# Questions for a Minibinder, One Substitution at a Time

The target is a xylosyltransferase oxt-like protein from Mytilus, possibly a single domain of it.

Target sequence: MNPDVSPTAAVSCLIKTCQNGNCVNDSCQCTPNYAGDYCQKAYSLSGCYWNDLPVELIIPLITPQICVDACIKGSYEYAGLRIGYRCKCGTNISDPFQAAMSACDVDCNGDSAYKCGGAQAMSIYHIV

Starting binder sequence: MEVLAVIFHVKVNGEPVIFEKEISSKKYLVPENGESRYLTYEEFEKEFPEEFKKKEDFIKKILQ

Predicted starting complex, target first:
């Protein structure tokens, strides 16, 4: 039995089962393209967009998975990345205005293997 | 995960509103708000308590 878990603490790995990942230090470490507290949500890149999203988080060492995971906490279905460190969340893409992928040319500050939007455009992920 | 701020762009009763919860004193560039009314976190809580409650839950989850 876990002796001490605060009301806001993560669920212990002794009882936590991650769907698409492994539990480490009482949190799920999700395989790529999965996120959420139990890695229960799939996500995929929808493309590069000139659109905006209504909620913004400033996350200096961002990756797409980190942004998606943050948006899942608010039950958002879309996660967008801009300028290598900005995470944006929304429920839909109103009147989509897609950009060429070359407009999303800024590396993620947390992992240069991924693009995190551009100066004006956003890399937008859909969360299933 | 280090989050420096959470910024909300919402429409309440048709009115565009921006409000921000600053989490860290580290500096970052804030986007231009255009026509939106800019409220502090505390001002938004007083004026729009139901919408605030929904956003407060999100902030708490982000900080976990």
């Amino acid at each position: 039995m876990n002796p001490d878990v605060s009301p806001t603490a993560a669920v212990s790995c002794l009882i936590k089962t991650c769907q698409n990942g492994n539990c480490v230090n009482d949190s799920c470490q999700c395989t790529p393209n999965y996120a959420g507290d139990y890695c229960q949500k799939a996500y995929s890149l929808s493309g590069c967009y000139w659109n905006d999203l209504p909620v913004e988080l400033i996350i200096p060492l961002i990756t797409p998975q980190i942004c998606v995971d943050a948006c899942i906490k608010g039950s958002y279905e879309y996660a967008g990345l801009r300028i290598g460190y900005r995470c944006k969340c929304g429920t839909n893409i109103s009147d989509p205005f897609q950009a060429a992928m070359s407009a999303c040319d800024v590396d993620c500050n947390g992992d240069s293997a991924y693009k995190c939007g551009g100066a004006q455009a956003m890399s937008i992920y859909h969360i299933v | 995960m280090e989050v420096l701020a959470v910024i909300f762009h919402v429409k309440v009763n048709g009115e565009p509103v921006i409000f921000e919860k600053e989490i860290s004193s580290k500096k970052y560039l804030v986007p231009e708000n255009g026509e939106s009314r800019y409220l502090t976190y505390e001002e938004f809580e007083k004026e729009f308590p139901e919408e605030f409650k929904k956003k407060e839950d999100f902030i708490k989850k982000i900080l976990q």

Every structure and every outcome below is a computer prediction; nothing here has been measured.

## 1. Positions 7 and 58

Take I to L at position 7, in the binder's first strand, with F to V at position 58, in its second helix. I7 pairs backbone to backbone with the target's E56, while F58 covers the target's V55, L57, K73, G74 and Y76. Is this a gain-of-affinity pair?

Yes, affinity is predicted to improve, and both substitutions are carried forward. L7 keeps the pairing and also touches the target's E56 and I58, but V58 reaches only Y76. The smaller side chain gives up so much contact that the contacts don't explain the gain.

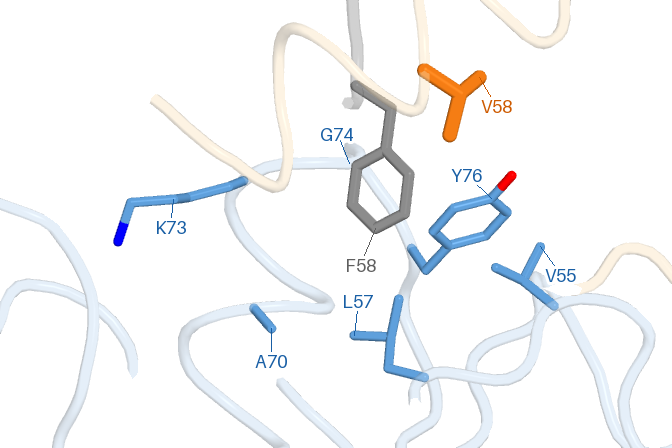
F to V at position 58, with the old side chain in gray, the new one in orange and the target's V55, L57, A70, K73, G74 and Y76 in blue. In every panel, a dashed line is a polar contact in that particular model; the text follows the consensus of the predictions, so the two can differ.

## 2. Positions 3 and 55

Now V to I at position 3, in the loop before the first strand, and K to M at position 55, in the second helix. V3 rests on the target's I59; K55 touches nothing on the target. Would this variant bind better or worse than the parent sequence?

Worse, by prediction, so neither is kept. I3 still rests on I59 and M55 still touches nothing, but the binder's M1 loses the target's A70 and its L7 loses E56. Those losses may contribute, though the pair can't be separated.

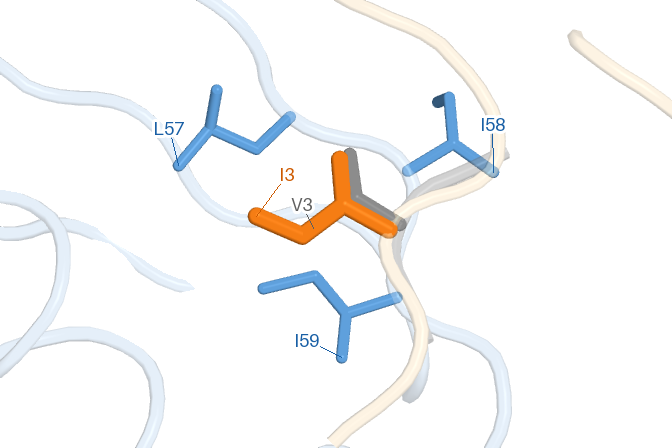
V to I at position 3, near the target's L57, I58 and I59.

## 3. Positions 6 and 7

What about two neighbors in the first strand, V to Y at position 6 and L to I at position 7? V6 sits against the target's L57; L7 pairs with the backbone of E56 and touches E56 and I58. Is the variant likely to gain or lose affinity?

It is likely to lose a great deal, and the parent sequence stands. The model no longer settles on a definite placement for the binder, so there are no new contacts to read. Tyrosine is far bulkier than valine and may not fit against L57, but the pair was tested together.

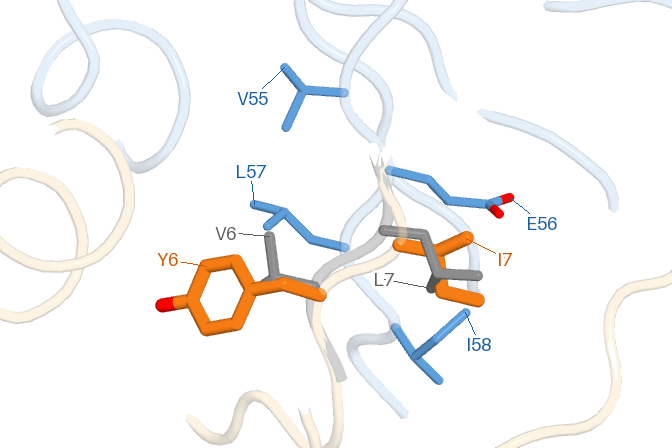
V to Y at position 6 and L to I at position 7, near the target's V55, E56, L57 and I58.

## 4. Positions 1 and 8

Consider M to I at position 1, at the start of the chain, and F to I at position 8, in the first strand. M1 touches the target's I59, I66 and A70, and F8 touches V55. Is the result a tighter or a looser binder than the parent sequence?

Looser, the prediction says, and both substitutions are dropped. I8 still meets V55, but I1 holds only I66. Isoleucine is shorter than methionine, which probably costs reach, although the change at position 8 may share the blame.

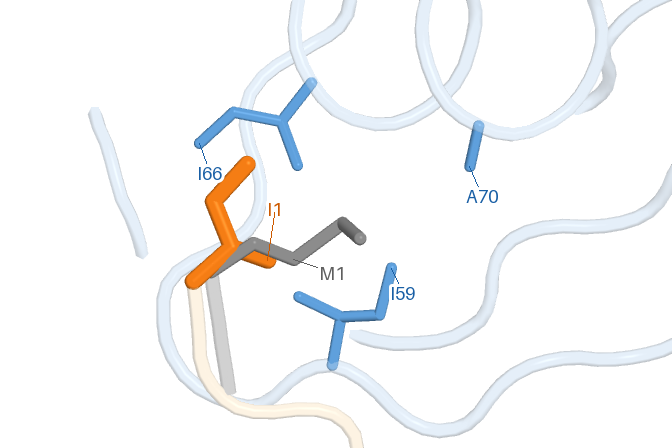
M to I at position 1, near the target's I59, I66 and A70.

## 5. Positions 6, 7 and 30

Three substitutions arrive together: V to Y at position 6, L to K at position 7, and V to W at position 30, in the third strand. V6 sits on the target's L57, L7 pairs with E56 and touches I58, and V30 only grazes R86. Is this a gain-of-affinity set?

No, it is predicted to reduce affinity severely, and nothing is kept. The binder again has no dependable placement on the target. A charged lysine beside greasy I58 is a plausible problem, but so are the two bulky aromatics.

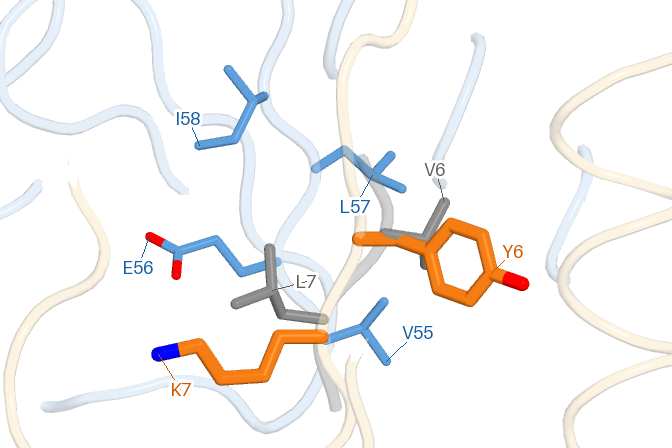
V to Y at position 6 and L to K at position 7, near the target's V55, E56, L57 and I58.

## 6. Positions 4 and 64

Suppose L becomes F at position 4, in the first strand, and Q becomes Y at position 64, the chain's last residue. L4 pairs backbone to backbone with the target's I58 and touches I58 and P60; Q64 lies on K73. Better or worse than the parent sequence?

Much worse, as modelled, so the parent sequence stays. F4 retains every contact L4 had, but Y64 leaves K73, M1 loses I59 and H9 loses P54. Phenylalanine's extra bulk may crowd its neighbors, though position 64 changed too.

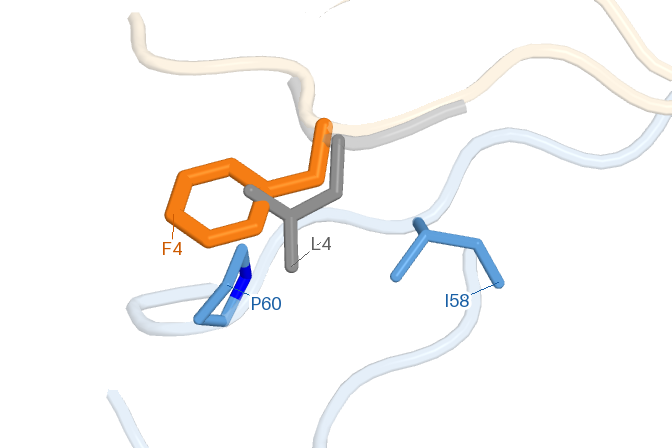
L to F at position 4, near the target's I58 and P60.

## 7. Positions 2 and 7

Here E becomes L at position 2, in the opening loop, and L becomes F at position 7. E2 comes only marginally near the target's I58, I59 and P60, while L7 pairs with E56 and touches E56 and I58. Is affinity likely to be gained or lost?

Likely lost, and neither substitution is retained. Both new residues keep the old contacts. The losses are elsewhere: H9 drops its hydrogen bond to E56, Y28 leaves I58 and P31 leaves R86. A bulkier ring at position 7 might cause this, but the pairing leaves it open.

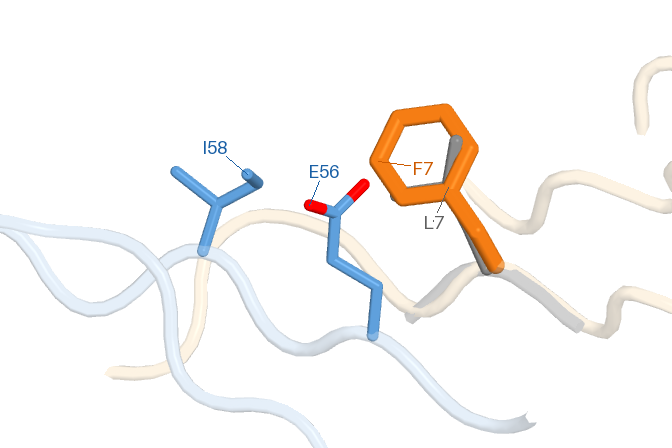
L to F at position 7, near the target's E56 and I58.

## 8. Positions 3, 7 and 36

Try V to I at position 3, L to I at position 7, and S to D at position 36, in the fourth strand. V3 rests on the target's I59, L7 pairs with E56 and touches E56 and I58, and S36 is clear of the target. Tighter or looser than the parent sequence?

Tighter, according to the prediction, and all three are carried forward. I3 keeps I59; I7 keeps its backbone pairing and I58 but no longer packs against E56; D36 touches nothing. Other contacts are lost from M1, H9 and P31, so the contacts leave the gain unexplained.

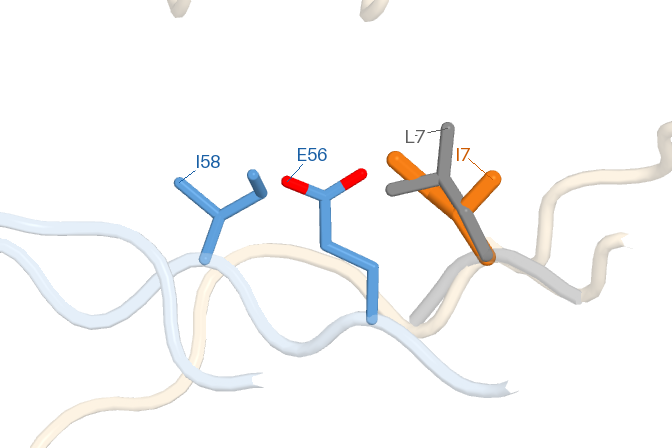
L to I at position 7, near the target's E56 and I58.

## 9. Positions 62 and 63

Near the end of the second helix, I becomes V at position 62 and L becomes K at position 63. I62 touches the target's L57; L63 has no steady contact with the target. Is this a gain-of-affinity pair?

No, a large loss of affinity is predicted, and both are rejected. The binder's placement becomes unreliable, so no new contacts can be described. Putting a charge where a greasy side chain stood is the more drastic change, and perhaps the more harmful.

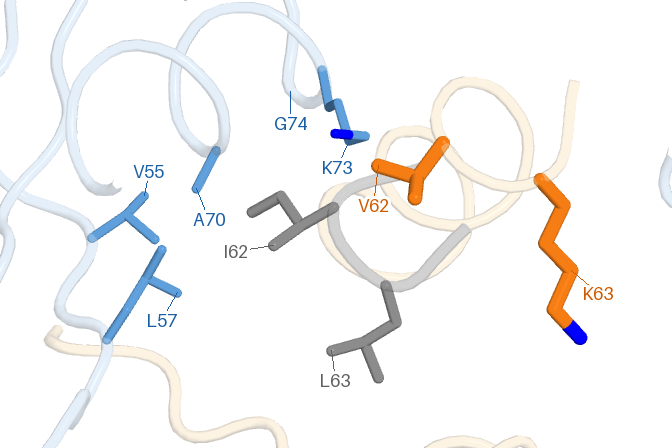
I to V at position 62 and L to K at position 63, laid onto the earlier design's pose near the target's V55, L57, A70, K73 and G74.

## 10. Positions 8, 28, 61 and 64

Four at once: F to E at position 8, Y to R at position 28, K to E at position 61, and Q to M at position 64. F8 touches the target's V55 and Y28 touches I58; K61 just brushes K73, and Q64 lies on it. Does the variant bind better or worse?

Far worse, in the model's estimate, and the parent sequence is unchanged. No trustworthy interface remains. Charges replacing aromatics beside V55 and I58 are likely contributors, though four changes can't be untangled.

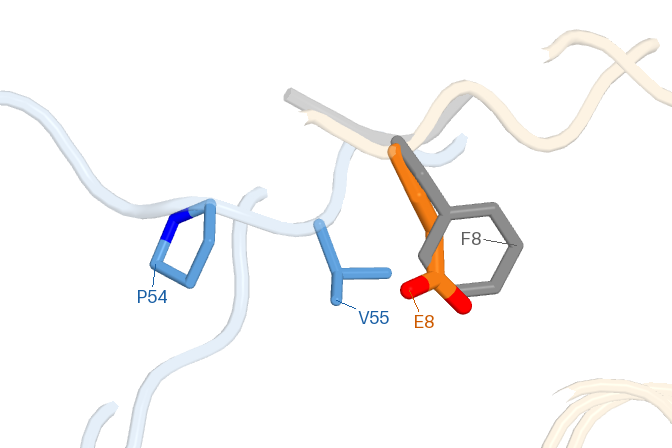
F to E at position 8, near the target's P54 and V55.

## 11. Positions 25, 58 and 62

What if S becomes D at position 25, in a loop away from the target, while V becomes F at position 58 and I becomes V at position 62? V58 touches only the target's Y76, and I62 only L57. Gain or loss?

A heavy loss of affinity is expected, so none is kept. Yet contacts grow: F58 covers V55, L57, K73, G74 and Y76, and V62 touches L57, A70 and K73. D25 touches nothing. The contacts don't account for this result.

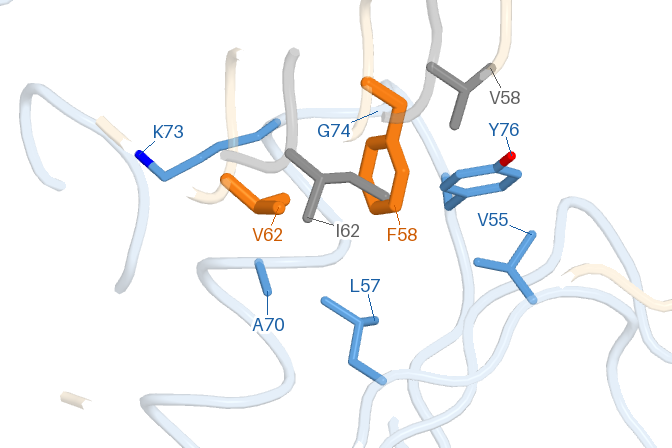
V to F at position 58 and I to V at position 62, near the target's V55, L57, A70, K73, G74 and Y76.

## 12. Positions 2, 31, 44 and 62

Next come E to N at position 2, P to T at position 31, F to V at position 44, in the first helix, and I to L at position 62. E2 hovers near the target's I58, I59 and P60, P31 grazes E56 and R86, F44 is clear of the target, and I62 touches L57. Tighter or looser?

Neither; predicted affinity about matches the parent sequence, which stays in place. N2 and L62 keep their contacts, while T31 loses its faint ones. I7 gains E56, but Y28 loses I58 and V58 loses Y76. These shifts may roughly cancel.

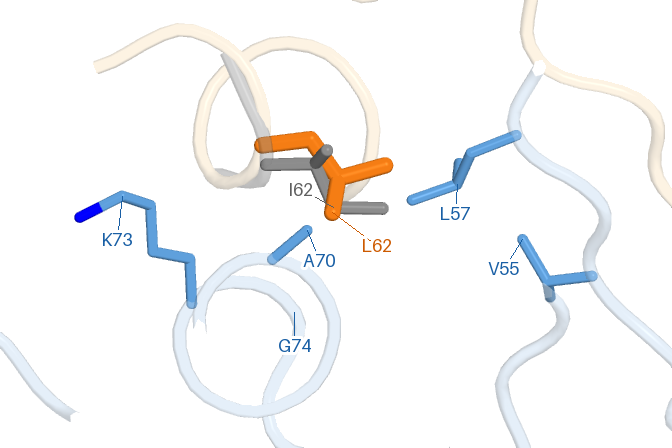
I to L at position 62, near the target's V55, L57, A70, K73 and G74.

## 13. Positions 23 and 41

Can residues that never touch the target matter? I becomes M at position 23, in a loop, and Y becomes K at position 41, in the first helix. Neither has a target contact. Is this a gain-of-affinity pair?

No, it is predicted to cut affinity sharply, and neither is carried forward. The new residues touch nothing either, and the one contact lost is Y28 on the target's I58. That alone seems too little to explain so large a drop.

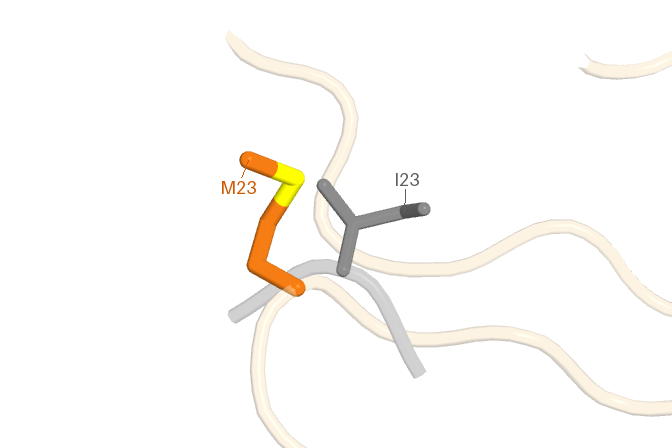
I to M at position 23, with no target residue close enough to be drawn.

## 14. Positions 4, 29 and 64

Now L to S at position 4, L to M at position 29, in the third strand, and Q to L at position 64. L4 pairs with the target's I58 and touches I58 and P60, L29 skims Y85 and R86, and Q64 lies on K73. Better or worse than the parent sequence?

Much worse, by prediction, and all three are dropped. S4 keeps its pairing and contacts, M29 settles on Y85, L64 merely nears K73, and H9 loses P54. Small, polar serine probably offers I58 and P60 less greasy surface, but it did not act alone.

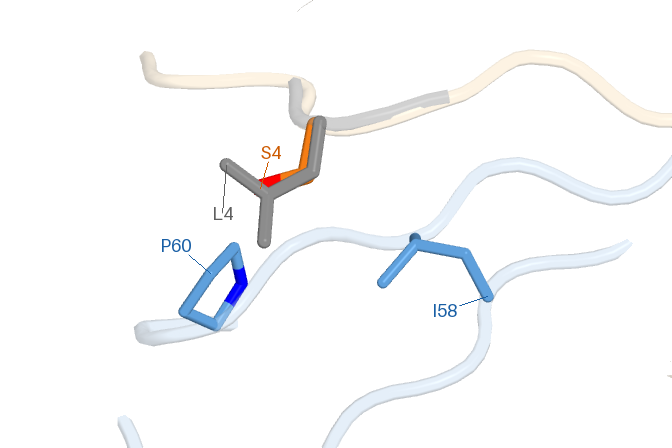
L to S at position 4, near the target's I58 and P60.

## 15. Positions 20, 23, 58 and 62

Let E become K at position 20, in the second strand, I become M at position 23, V become F at position 58, and I become V at position 62. The first two are clear of the target; V58 touches Y76 and I62 touches L57. Gain or loss?

A gain in affinity is likely, and all four are carried forward. F58 now meets the target's V55, L57, G74 and Y76, V62 meets L57 and A70, and K61 gains K73. The broad aromatic ring probably helps, but trial 11 made the same changes at 58 and 62 and fared badly, so their companions matter.

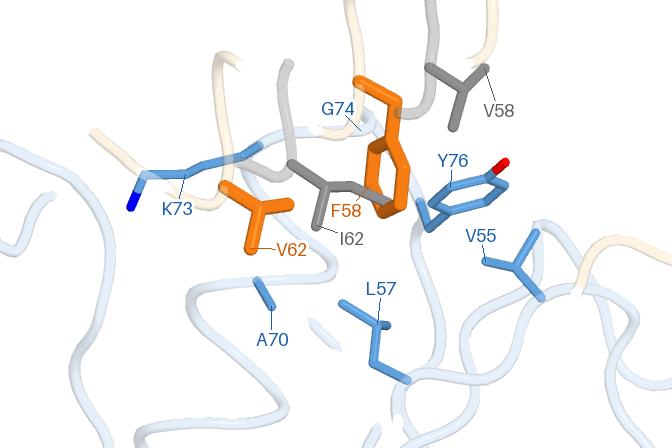
V to F at position 58 and I to V at position 62, near the target's V55, L57, A70, K73, G74 and Y76.

## 16. Positions 2, 9 and 62

Consider E to D at position 2, H to E at position 9, in the first strand, and V to M at position 62. E2 lies at the margin of I58, I59 and P60, H9 pairs with the backbone of the target's P54 and touches it, and V62 touches L57 and A70. Tighter or looser?

Far looser, the model predicts, and the parent sequence holds. D2 and M62 keep the old contacts, but E9 loses P54 entirely and F58 loses L57. The lost pairing at position 9 is a likely cause, though not an isolated one.

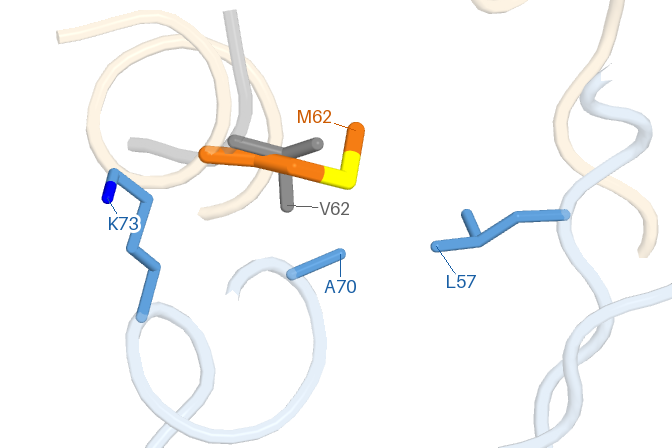
V to M at position 62, near the target's L57, A70 and K73.

## 17. Positions 8 and 58

Two aromatics change: F to W at position 8 and F to R at position 58. F8 touches the target's V55; F58 touches V55, L57, G74 and Y76. Is this a gain-of-affinity pair?

No, a severe drop in affinity is predicted, and both are refused. The binder has no settled placement to inspect. Charged arginine is a poor match for greasy V55 and L57, which may be the main fault, but tryptophan's part is unknown.

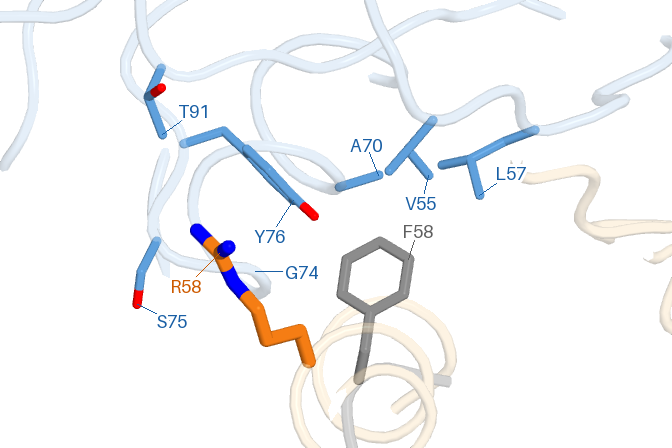
F to R at position 58, near the target's V55, L57, A70, G74, S75, Y76 and T91.

## 18. Positions 7 and 58

The same helix position returns, with I to R at position 7 and F to I at position 58. I7 pairs with the backbone of the target's E56 and touches E56 and I58; F58 touches V55, L57, G74 and Y76. Better or worse?

Far worse, on the computed evidence, so the parent sequence survives. Again no firm placement emerges. A charge beside I58 plausibly hurts, while the smaller side chain at position 58 may add to the damage.

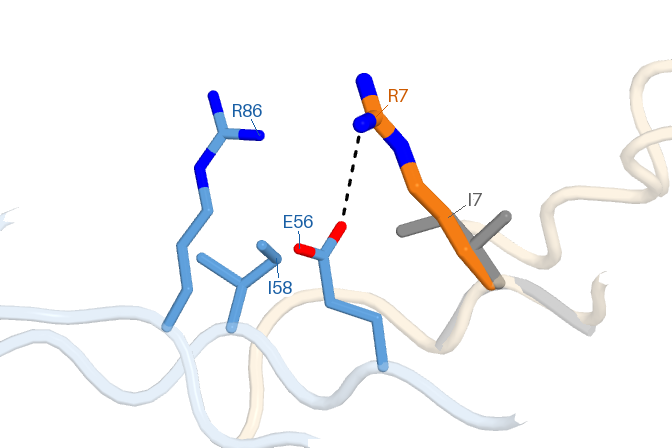
I to R at position 7, near the target's E56, I58 and R86.

## 19. Positions 31 and 41

Finally, P becomes Y at position 31, in the third strand, and Y becomes K at position 41, in the first helix. Neither old residue has a steady contact with the target. Is affinity likely to rise or fall?

It is likely to rise, and both are carried forward. Y31 and K41 touch nothing on the target, but F58 and V62 each gain K73. Those contacts may help; how such distant changes produce them isn't clear.

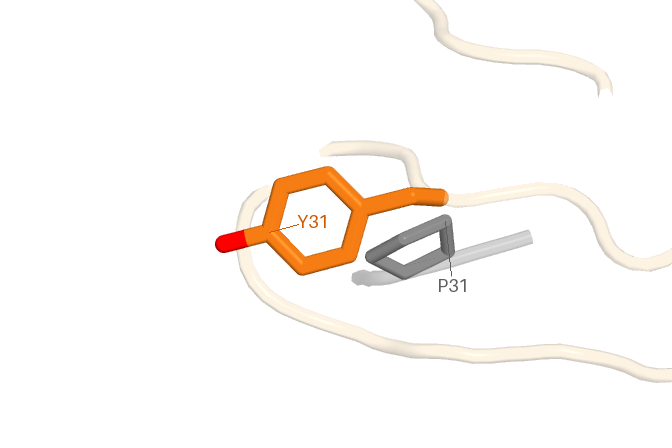
P to Y at position 31, with no target residue close enough to be drawn.

## What this target wants from a binder

The last variant is the overall best, predicted to bind far better than the starting design.

Final binder sequence: MEILAVIFHVKVNGEPVIFKKEMSSKKYLVYENGEDRYLTKEEFEKEFPEEFKKKEDFIKKVLQ

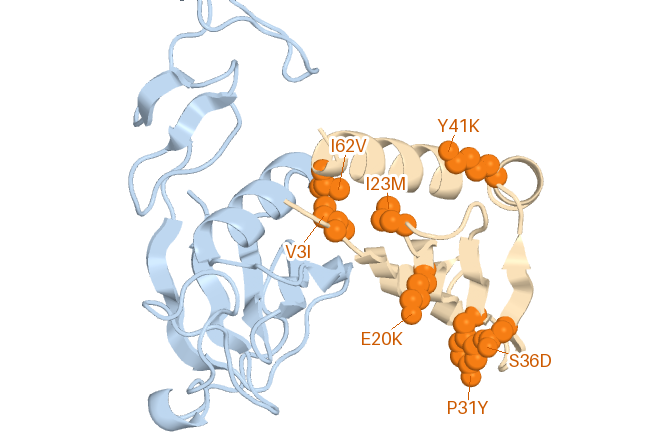
The whole final complex, with the target in pale blue, the binder in pale orange and the side chains that differ from the start as orange spheres.

The predictions favor a first strand that pairs with the target's backbone through L4, A5, I7 and H9, along P54, E56 and I58. Between them, greasy side chains suit the surface: I3 on L57 and I59, V6 on L57, F8 on V55. M1 reaches I59 and I66.

At position 7, I and L both appear in improved designs; K and R appear only in steep losses, and F in a milder one. Y at position 6 failed twice, always beside a change at position 7. Changes at positions 1, 4, 8 and 9 never accompanied a gain, though none was tested alone.

From the second helix, the predictions favor F58 across V55, L57, K73, G74 and Y76, with V62 beside it on L57, A70 and K73. V at position 58 also featured in an early gain, so F is a preference, not a rule; R there coincided with collapse.

What to avoid, then, is charge facing the greasy patch, and bulk forced into the first strand. Treat positions away from the target with care too: M23 and K41 failed together, yet each later joined an improved design.